The binder covers a largely hydrophobic surface of a bacterial ester cyclase, where aromatic and aliphatic side chains from helices, strands and loops lie together with a few polar groups. It is a 69-residue minibinder that meets this surface mainly through its second and third helices.

Target sequence: MSTTQQQNKEIIARFNKEFIEGGNEALFWETVSPEFINRSAAPGQDGPDGAFQWFTQVLKMAFPDLTVTIHDQIAEGDKTVTRKSYEATHMAPFLGVPATGRRVSFGVIDIIRIVDGKYVEHWASPEMFDLYRQITA

Starting binder: QETIEEMKEYLIEAAEIAETGELDDPEKRKLAKRKVQKVLYYLFVNGGIEELIKVLQKYRKYILKVINS

Predicted complex (target, then binder):
Amino acid sequence: MSTTQQQNKEIIARFNKEFIEGGNEALFWETVSPEFINRSAAPGQDGPDGAFQWFTQVLKMAFPDLTVTIHDQIAEGDKTVTRKSYEATHMAPFLGVPATGRRVSFGVIDIIRIVDGKYVEHWASPEMFDLYRQITA
Amino acid sequence: QETIEEMKEYLIEAAEIAETGELDDPEKRKLAKRKVQKVLYYLFVNGGIEELIKVLQKYRKYILKVINS
Repeated sequence: MSTTQQQNKEIIARFNKEFIEGGNEALFWETVSPEFINRSAAPGQDGPDGAFQWFTQVLKMAFPDLTVTIHDQIAEGDKTVTRKSYEATHMAPFLGVPATGRRVSFGVIDIIRIVDGKYVEHWASPEMFDLYRQITA
Repeated sequence: QETIEEMKEYLIEAAEIAETGELDDPEKRKLAKRKVQKVLYYLFVNGGIEELIKVLQKYRKYILKVINS
């Protein structure tokens, strides 16, 4: 594994801990390229602003105590695969389901392409059935 | 708006497969699950889209049947 690939894994781990879990918004803008594209997002929502709004106004609003556990990271070229899980309390409407107060846990596998230390491309596969089952139980 | 209409169609089509008893067919089950997965992921990434959420709520019983099949 190259030094760049090791650095990319560390950048992703820091982003998950300090921004996603910890709410350090400055880190988002330091880490995410102006050219960033979320390949899973709709047009108009797929850039840096869309990602920022989603994390801060959708994810953290519904799951304000969310914690992240990284289980694996595998790098090939400039892409890093991360297998992680989120644990949280469901505290606002999400997927059309009003707040339940339930503890939830669900897995995410994502792929992030990093160029010159910046996020440029993202794909994700969250365990949506598992999440939906828990909040509708 | 065009993508939202596509997602509504996915929900309705998946619910119909569940309603008509076709979840026993492995290919229909796989198709229904893929449609539901795509809609839930779309909502996950793009936030609460009211008109899509209304359709999801309307068909929740059948969508849960697909998920649990």

Binder helix 2 lies across target residues including Trp54, Pro126, Met128 and Phe129, while helix 3 reaches the target's Gly96, Tyr132, Arg133 and Thr136. All structures and outcomes here are computed predictions rather than measurements. Each variant is made from, and compared with, the best design so far, called the template.

## Variant 1: L40K and N68Q

Binder Leu40, in helix 2, rests against target Met128, Phe129 and Tyr132, while binder Asn68, in helix 3, hydrogen-bonds to target Arg133. As long as this pair of mutations is included, the binder is predicted to fall far short of the template. The variant cannot be placed on the target with confidence. Burying a lysine's charge among hydrophobic side chains is a plausible cause, although the two mutations are not separated. Neither is kept.

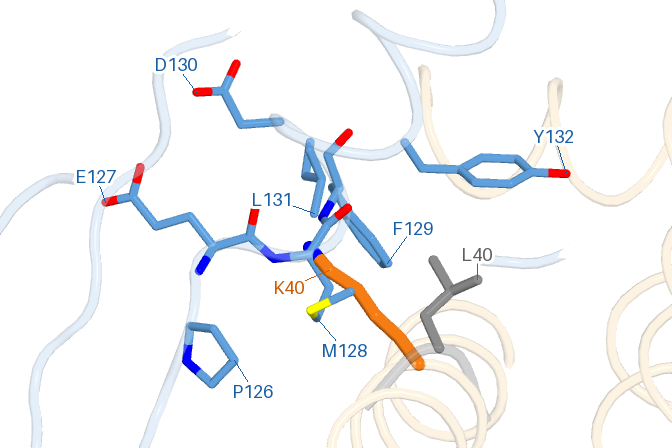
L40K laid onto the earlier pose near target Met128, Phe129 and Tyr132, with the old side chain gray, the new one orange and target residues blue. In every panel, a dashed line is a polar contact in that particular model; some don't hold up in repeat predictions, and the text doesn't count them.

## Variant 2: F44I and N46Y

Binder Phe44, in helix 2, sits in a pocket of target Trp54, Phe94, Phe106, Pro126, Met128 and Leu131. In the following binder loop, Asn46 hydrogen-bonds to the backbone of target Ala42. The pair is predicted to be strongly unfavorable for binding and is dropped. The isoleucine reaches only target Trp54, Leu95 and Met128, and the tyrosine leans on Ala42 without the hydrogen bond. An underfilled pocket may be responsible, but the loop change could contribute.

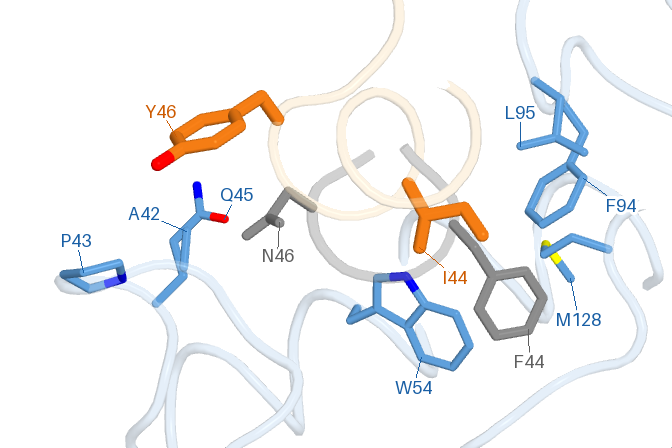
F44I and N46Y with target Ala42, Trp54, Phe94, Leu95 and Met128.

## Variant 3: R60A

Binder Arg60, in helix 3, lies against target Thr136. The computed effect of R60A on binding, judged against the template, is neutral. The alanine only grazes target Tyr132, so the arginine's length and charge seem to add little. The template keeps Arg60.

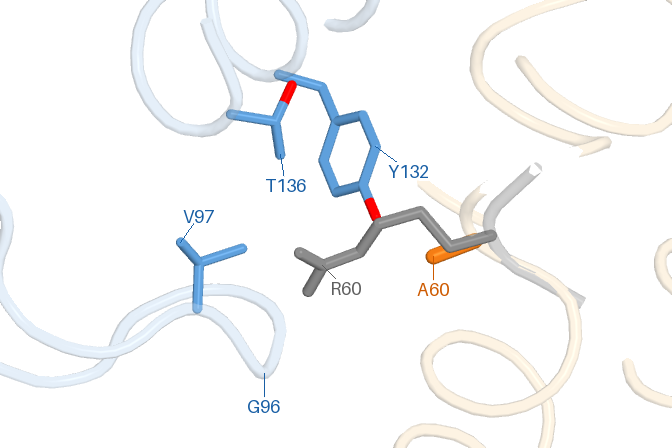
R60A with target Gly96, Val97, Tyr132 and Thr136.

## Variant 4: V36A and N46D

Binder Val36, in helix 2, touches target Phe129, and binder Asn46 bonds to the target's Ala42 backbone. Here is the prediction for the pair: binding is flat. The alanine still reaches Phe129, while the aspartate contacts Ala42 without a hydrogen bond. Binder Val45 shifts from target Ser40 and Ala41 to Ala42, binder Tyr41 gains a bond to the Ser40 backbone, and binder Gln1 meets target Pro43. These small gains and losses may cancel, and the template stands.

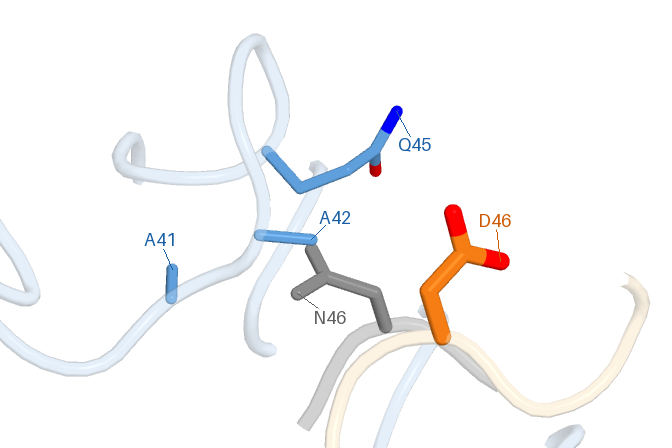
N46D with target Ala41, Ala42 and Gln45.

## Variant 5: K33M

Binder Lys33, in helix 2, lies against the ring of target Phe129. The modelled complex bearing K33M is likely looser than with the template. Methionine touches the same ring, so the contacts do not explain the loss. Lys33 stays.

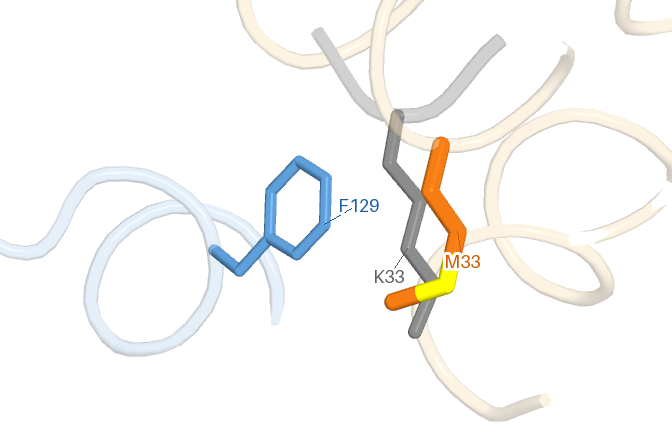
K33M beside target Phe129.

## Variant 6: Y41F

Binder Tyr41, in helix 2, contacts target Ser40, Ala124 and Pro126, and hydrogen-bonds to Ser40 and the Ala124 backbone. If Y41F is made, the binder is expected to bind the target better. Phenylalanine preserves the packing and gives up the hydrogen bonds. A hydroxyl must shed water to enter an interface, and these bonds may not have repaid that cost. Y41F joins the template.

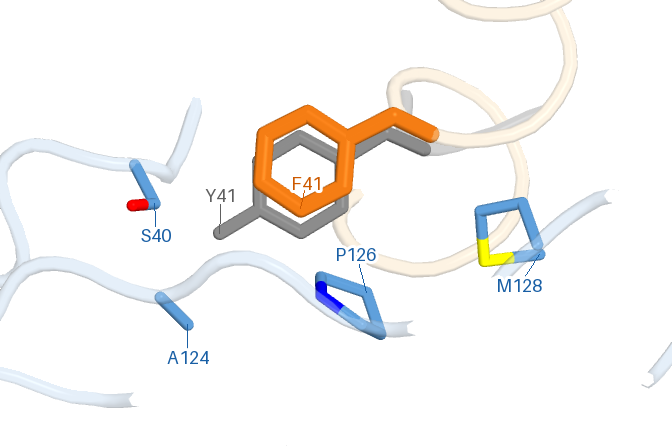
Y41F with target Ser40, Ala124, Pro126 and Met128.

## Variant 7: Q37N and G47P

Binder Gln37, in helix 2, touches target Phe129, whereas Gly47, in the binder's loop, has no steady partner. As long as both mutations are included, the binder is predicted to outbind the template. The shorter asparagine still meets Phe129, and the proline adds a contact with target Val58. Proline could bury more hydrophobic surface and stiffen the loop, but neither mutation can be credited alone. Both are carried forward with Y41F.

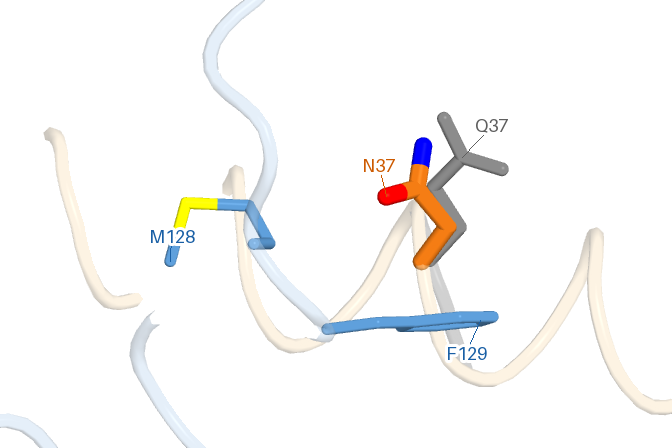
Q37N with target Met128 and Phe129.

## Variant 8: V36A

Binder Val36, which rests on target Phe129, now becomes alanine on its own. V36A is computed to be neutral for binding. The Phe129 contact survives, and binder Arg60 gains a hydrogen bond to the backbone of target Thr136. A methyl group appears sufficient here, though the template retains valine.

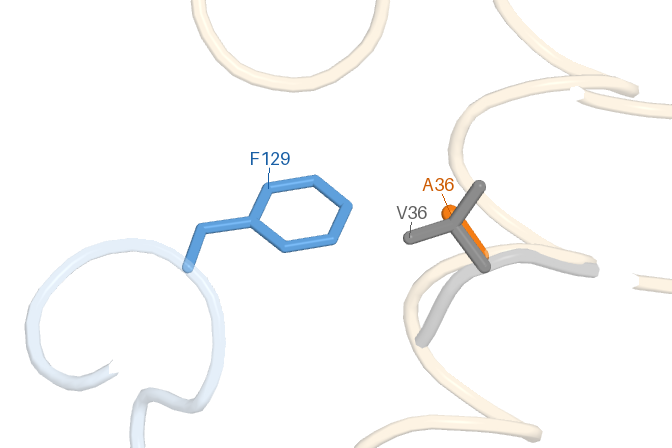
V36A beside target Phe129.

## Variant 9: F41V

In the current template, binder Phe41 touches target Ser40 and Pro126. Judged against that template, the predicted effect of F41V is neutral. Valine meets target Pro126 and Met128. Elsewhere, binder Asn46 settles against target Ala41 and Ala42, and binder Gln57 against target Gly96. Being nonpolar may matter more at position 41 than having a ring, or the added contacts may compensate. Phe41 remains.

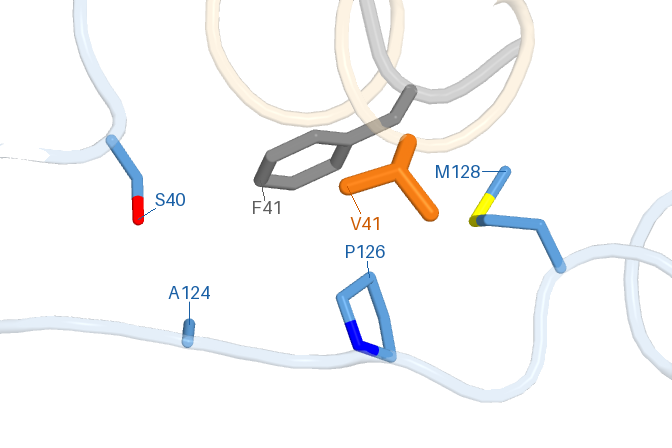
F41V with target Ser40, Ala124, Pro126 and Met128.

## Variant 10: F44V and N46D

Binder Phe44 fills its pocket and hydrogen-bonds through its backbone to target Trp54, while binder Asn46 now only brushes target Ala42. The computed call for this pair is that binding is sharply down. Valine keeps the backbone bond but loses target Phe106, Pro126 and Leu131, and the aspartate stays in marginal contact. Since N46D was tolerated in variant 4, lost pocket packing is the likelier explanation, though F44V is not tested alone. Both are discarded.

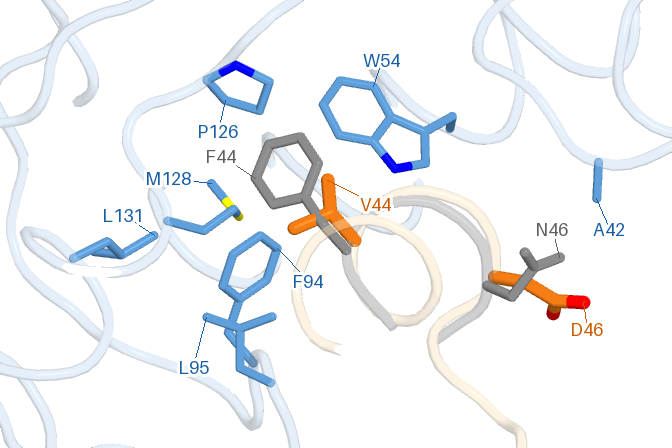
F44V and N46D with target Ala42, Trp54, Phe94, Pro126, Met128 and Leu131.

## Variant 11: V36S and N37I

Binder Val36 and Asn37 both lie against target Phe129. The complex with these mutations is predicted to be looser than with the template. Both new residues still touch Phe129, and the isoleucine also reaches target Met128. A polar serine may suit the ring less than valine or alanine does, or the branched isoleucine may fit awkwardly. The template is unchanged.

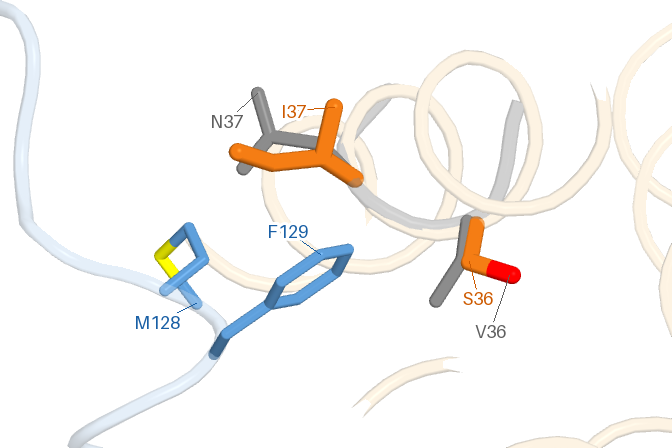
V36S and N37I with target Met128 and Phe129.

## Variant 12: N37D and L56M

Binder Asn37 contacts target Phe129, and binder Leu56, in helix 3, contacts target Tyr132. If both mutations are made, the binder is expected to bind worse. Each replacement keeps its partner, and binder Arg60 gains a bond to the target's Thr136 backbone, so the contacts offer no clear cause. A negative charge beside an aromatic ring, or the greater flexibility of methionine, might be costly. Neither is adopted.

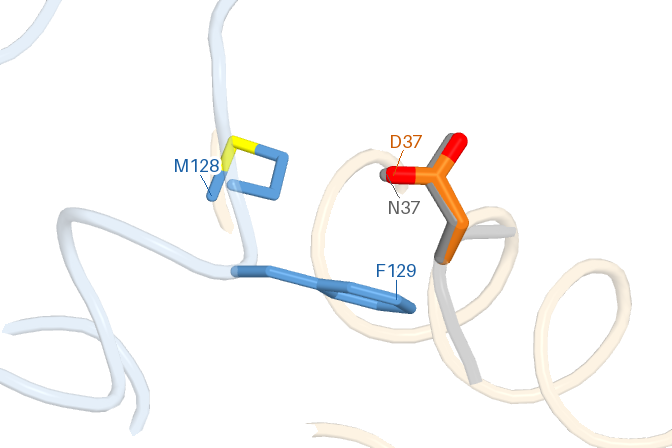
N37D with target Met128 and Phe129.

## Variant 13: F44W

Binder Phe44, surrounded by the target's Trp54, Phe94, Phe106 and their aliphatic neighbors, becomes a larger aromatic. With F44W included, the binder is predicted to track the template closely. Tryptophan keeps the pocket contacts and backbone hydrogen bond, and extends to target Leu59. The pocket apparently accepts the extra bulk without rewarding it, and Phe44 stays.

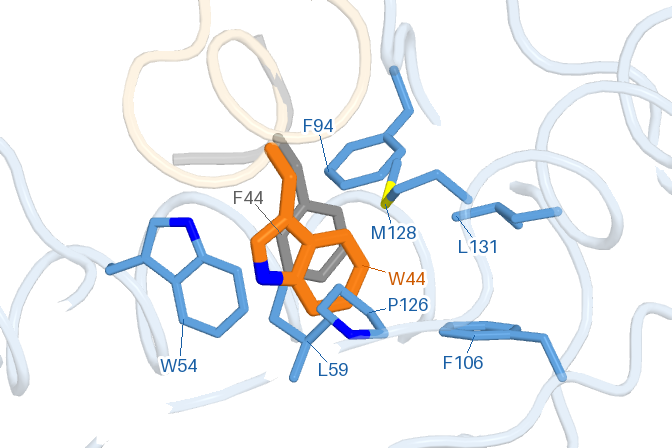
F44W with target Trp54, Leu59, Phe94, Phe106, Pro126, Met128 and Leu131.

## Variant 14: Q1H

Gln1, at the binder's amino terminus, makes no lasting contact with the target. Q1H is predicted to be neutral for binding. Histidine finds no steady partner either, which probably explains the result. It is not carried forward.

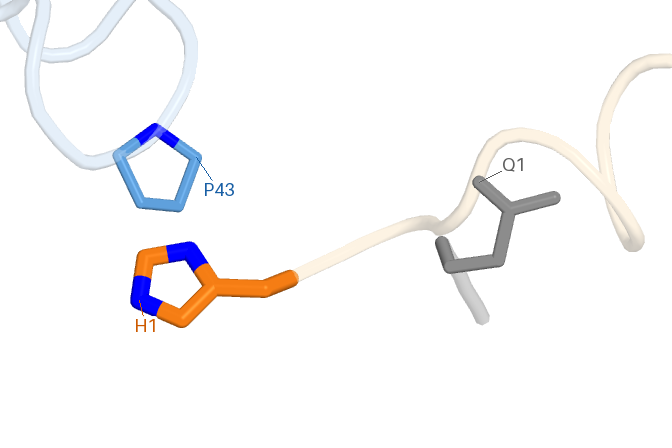
Q1H near target Pro43, with the old binder laid onto the new pose.

## Variant 15: L43Y

Binder Leu43, in helix 2, just skims target Leu95. The modelled effect of L43Y on binding, relative to the template, is a large reduction. Tyrosine makes fuller contact with Leu95, but target Tyr132 loses binder Leu56 and picks up binder Ile63. The bulky ring may disturb how helix 3 sits, outweighing the local gain. Leu43 is retained.

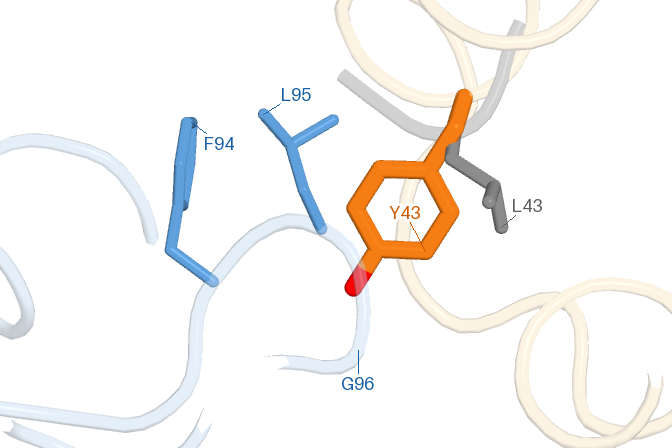
L43Y with target Phe94, Leu95 and Gly96.

## Variant 16: L40F and L64R

Binder Leu40 sits against target Met128, Phe129 and Tyr132, and binder Leu64, in helix 3, also touches Tyr132. Here the prediction is that binding is far down. Phenylalanine keeps the same partners, while arginine leaves Tyr132 to hydrogen-bond with target Thr136 and the Arg133 backbone. Binder Ile67 gains packing against Arg133, but binder Phe44 loses target Leu131. Crowding at position 40, lost hydrophobic cover on Tyr132, or both could be responsible. The pair is dropped.

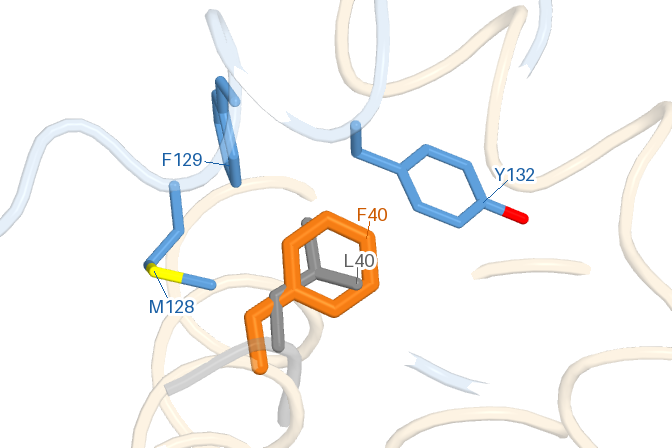
L40F with target Met128, Phe129 and Tyr132.

## What the target favors

The best design carries Y41F, Q37N and G47P. It is predicted to bind far better than the starting binder, and its interface is modelled with confidence.

Final binder: QETIEEMKEYLIEAAEIAETGELDDPEKRKLAKRKVNKVLFYLFVNPGIEELIKVLQKYRKYILKVINS

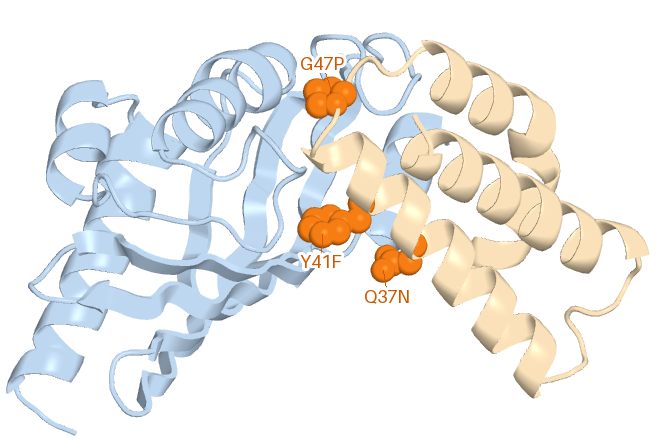
The final complex, with the target pale blue, the binder pale orange and the side chains changed by Q37N, Y41F and G47P as orange spheres.

The predictions favor a large aromatic at binder position 44, filling the pocket around target Trp54, Phe94 and Phe106. Phenylalanine and tryptophan serve about equally, whereas both variants containing a smaller, branched residue there fare far worse. Binder position 41 favors a nonpolar side chain against target Pro126, either phenylalanine or valine, despite the hydrogen bonds that tyrosine can offer.

Around target Phe129 and Tyr132, the favored binder keeps lysine at 33, valine or alanine at 36, and leucines at 40, 56 and 64, although those leucines are only tested in paired mutations. Binder Asn37 and Pro47 are favored together, with the proline reaching target Val58. Binder positions 1 and 60 tolerate the substitutions tried.

The predictions argue against tyrosine at binder position 43 and methionine at 33 and, less certainly, against charge or extra bulk at 40 and charge at 37 or 64. Overall, they favor close-fitting hydrophobic packing on this surface over additional hydrogen bonds.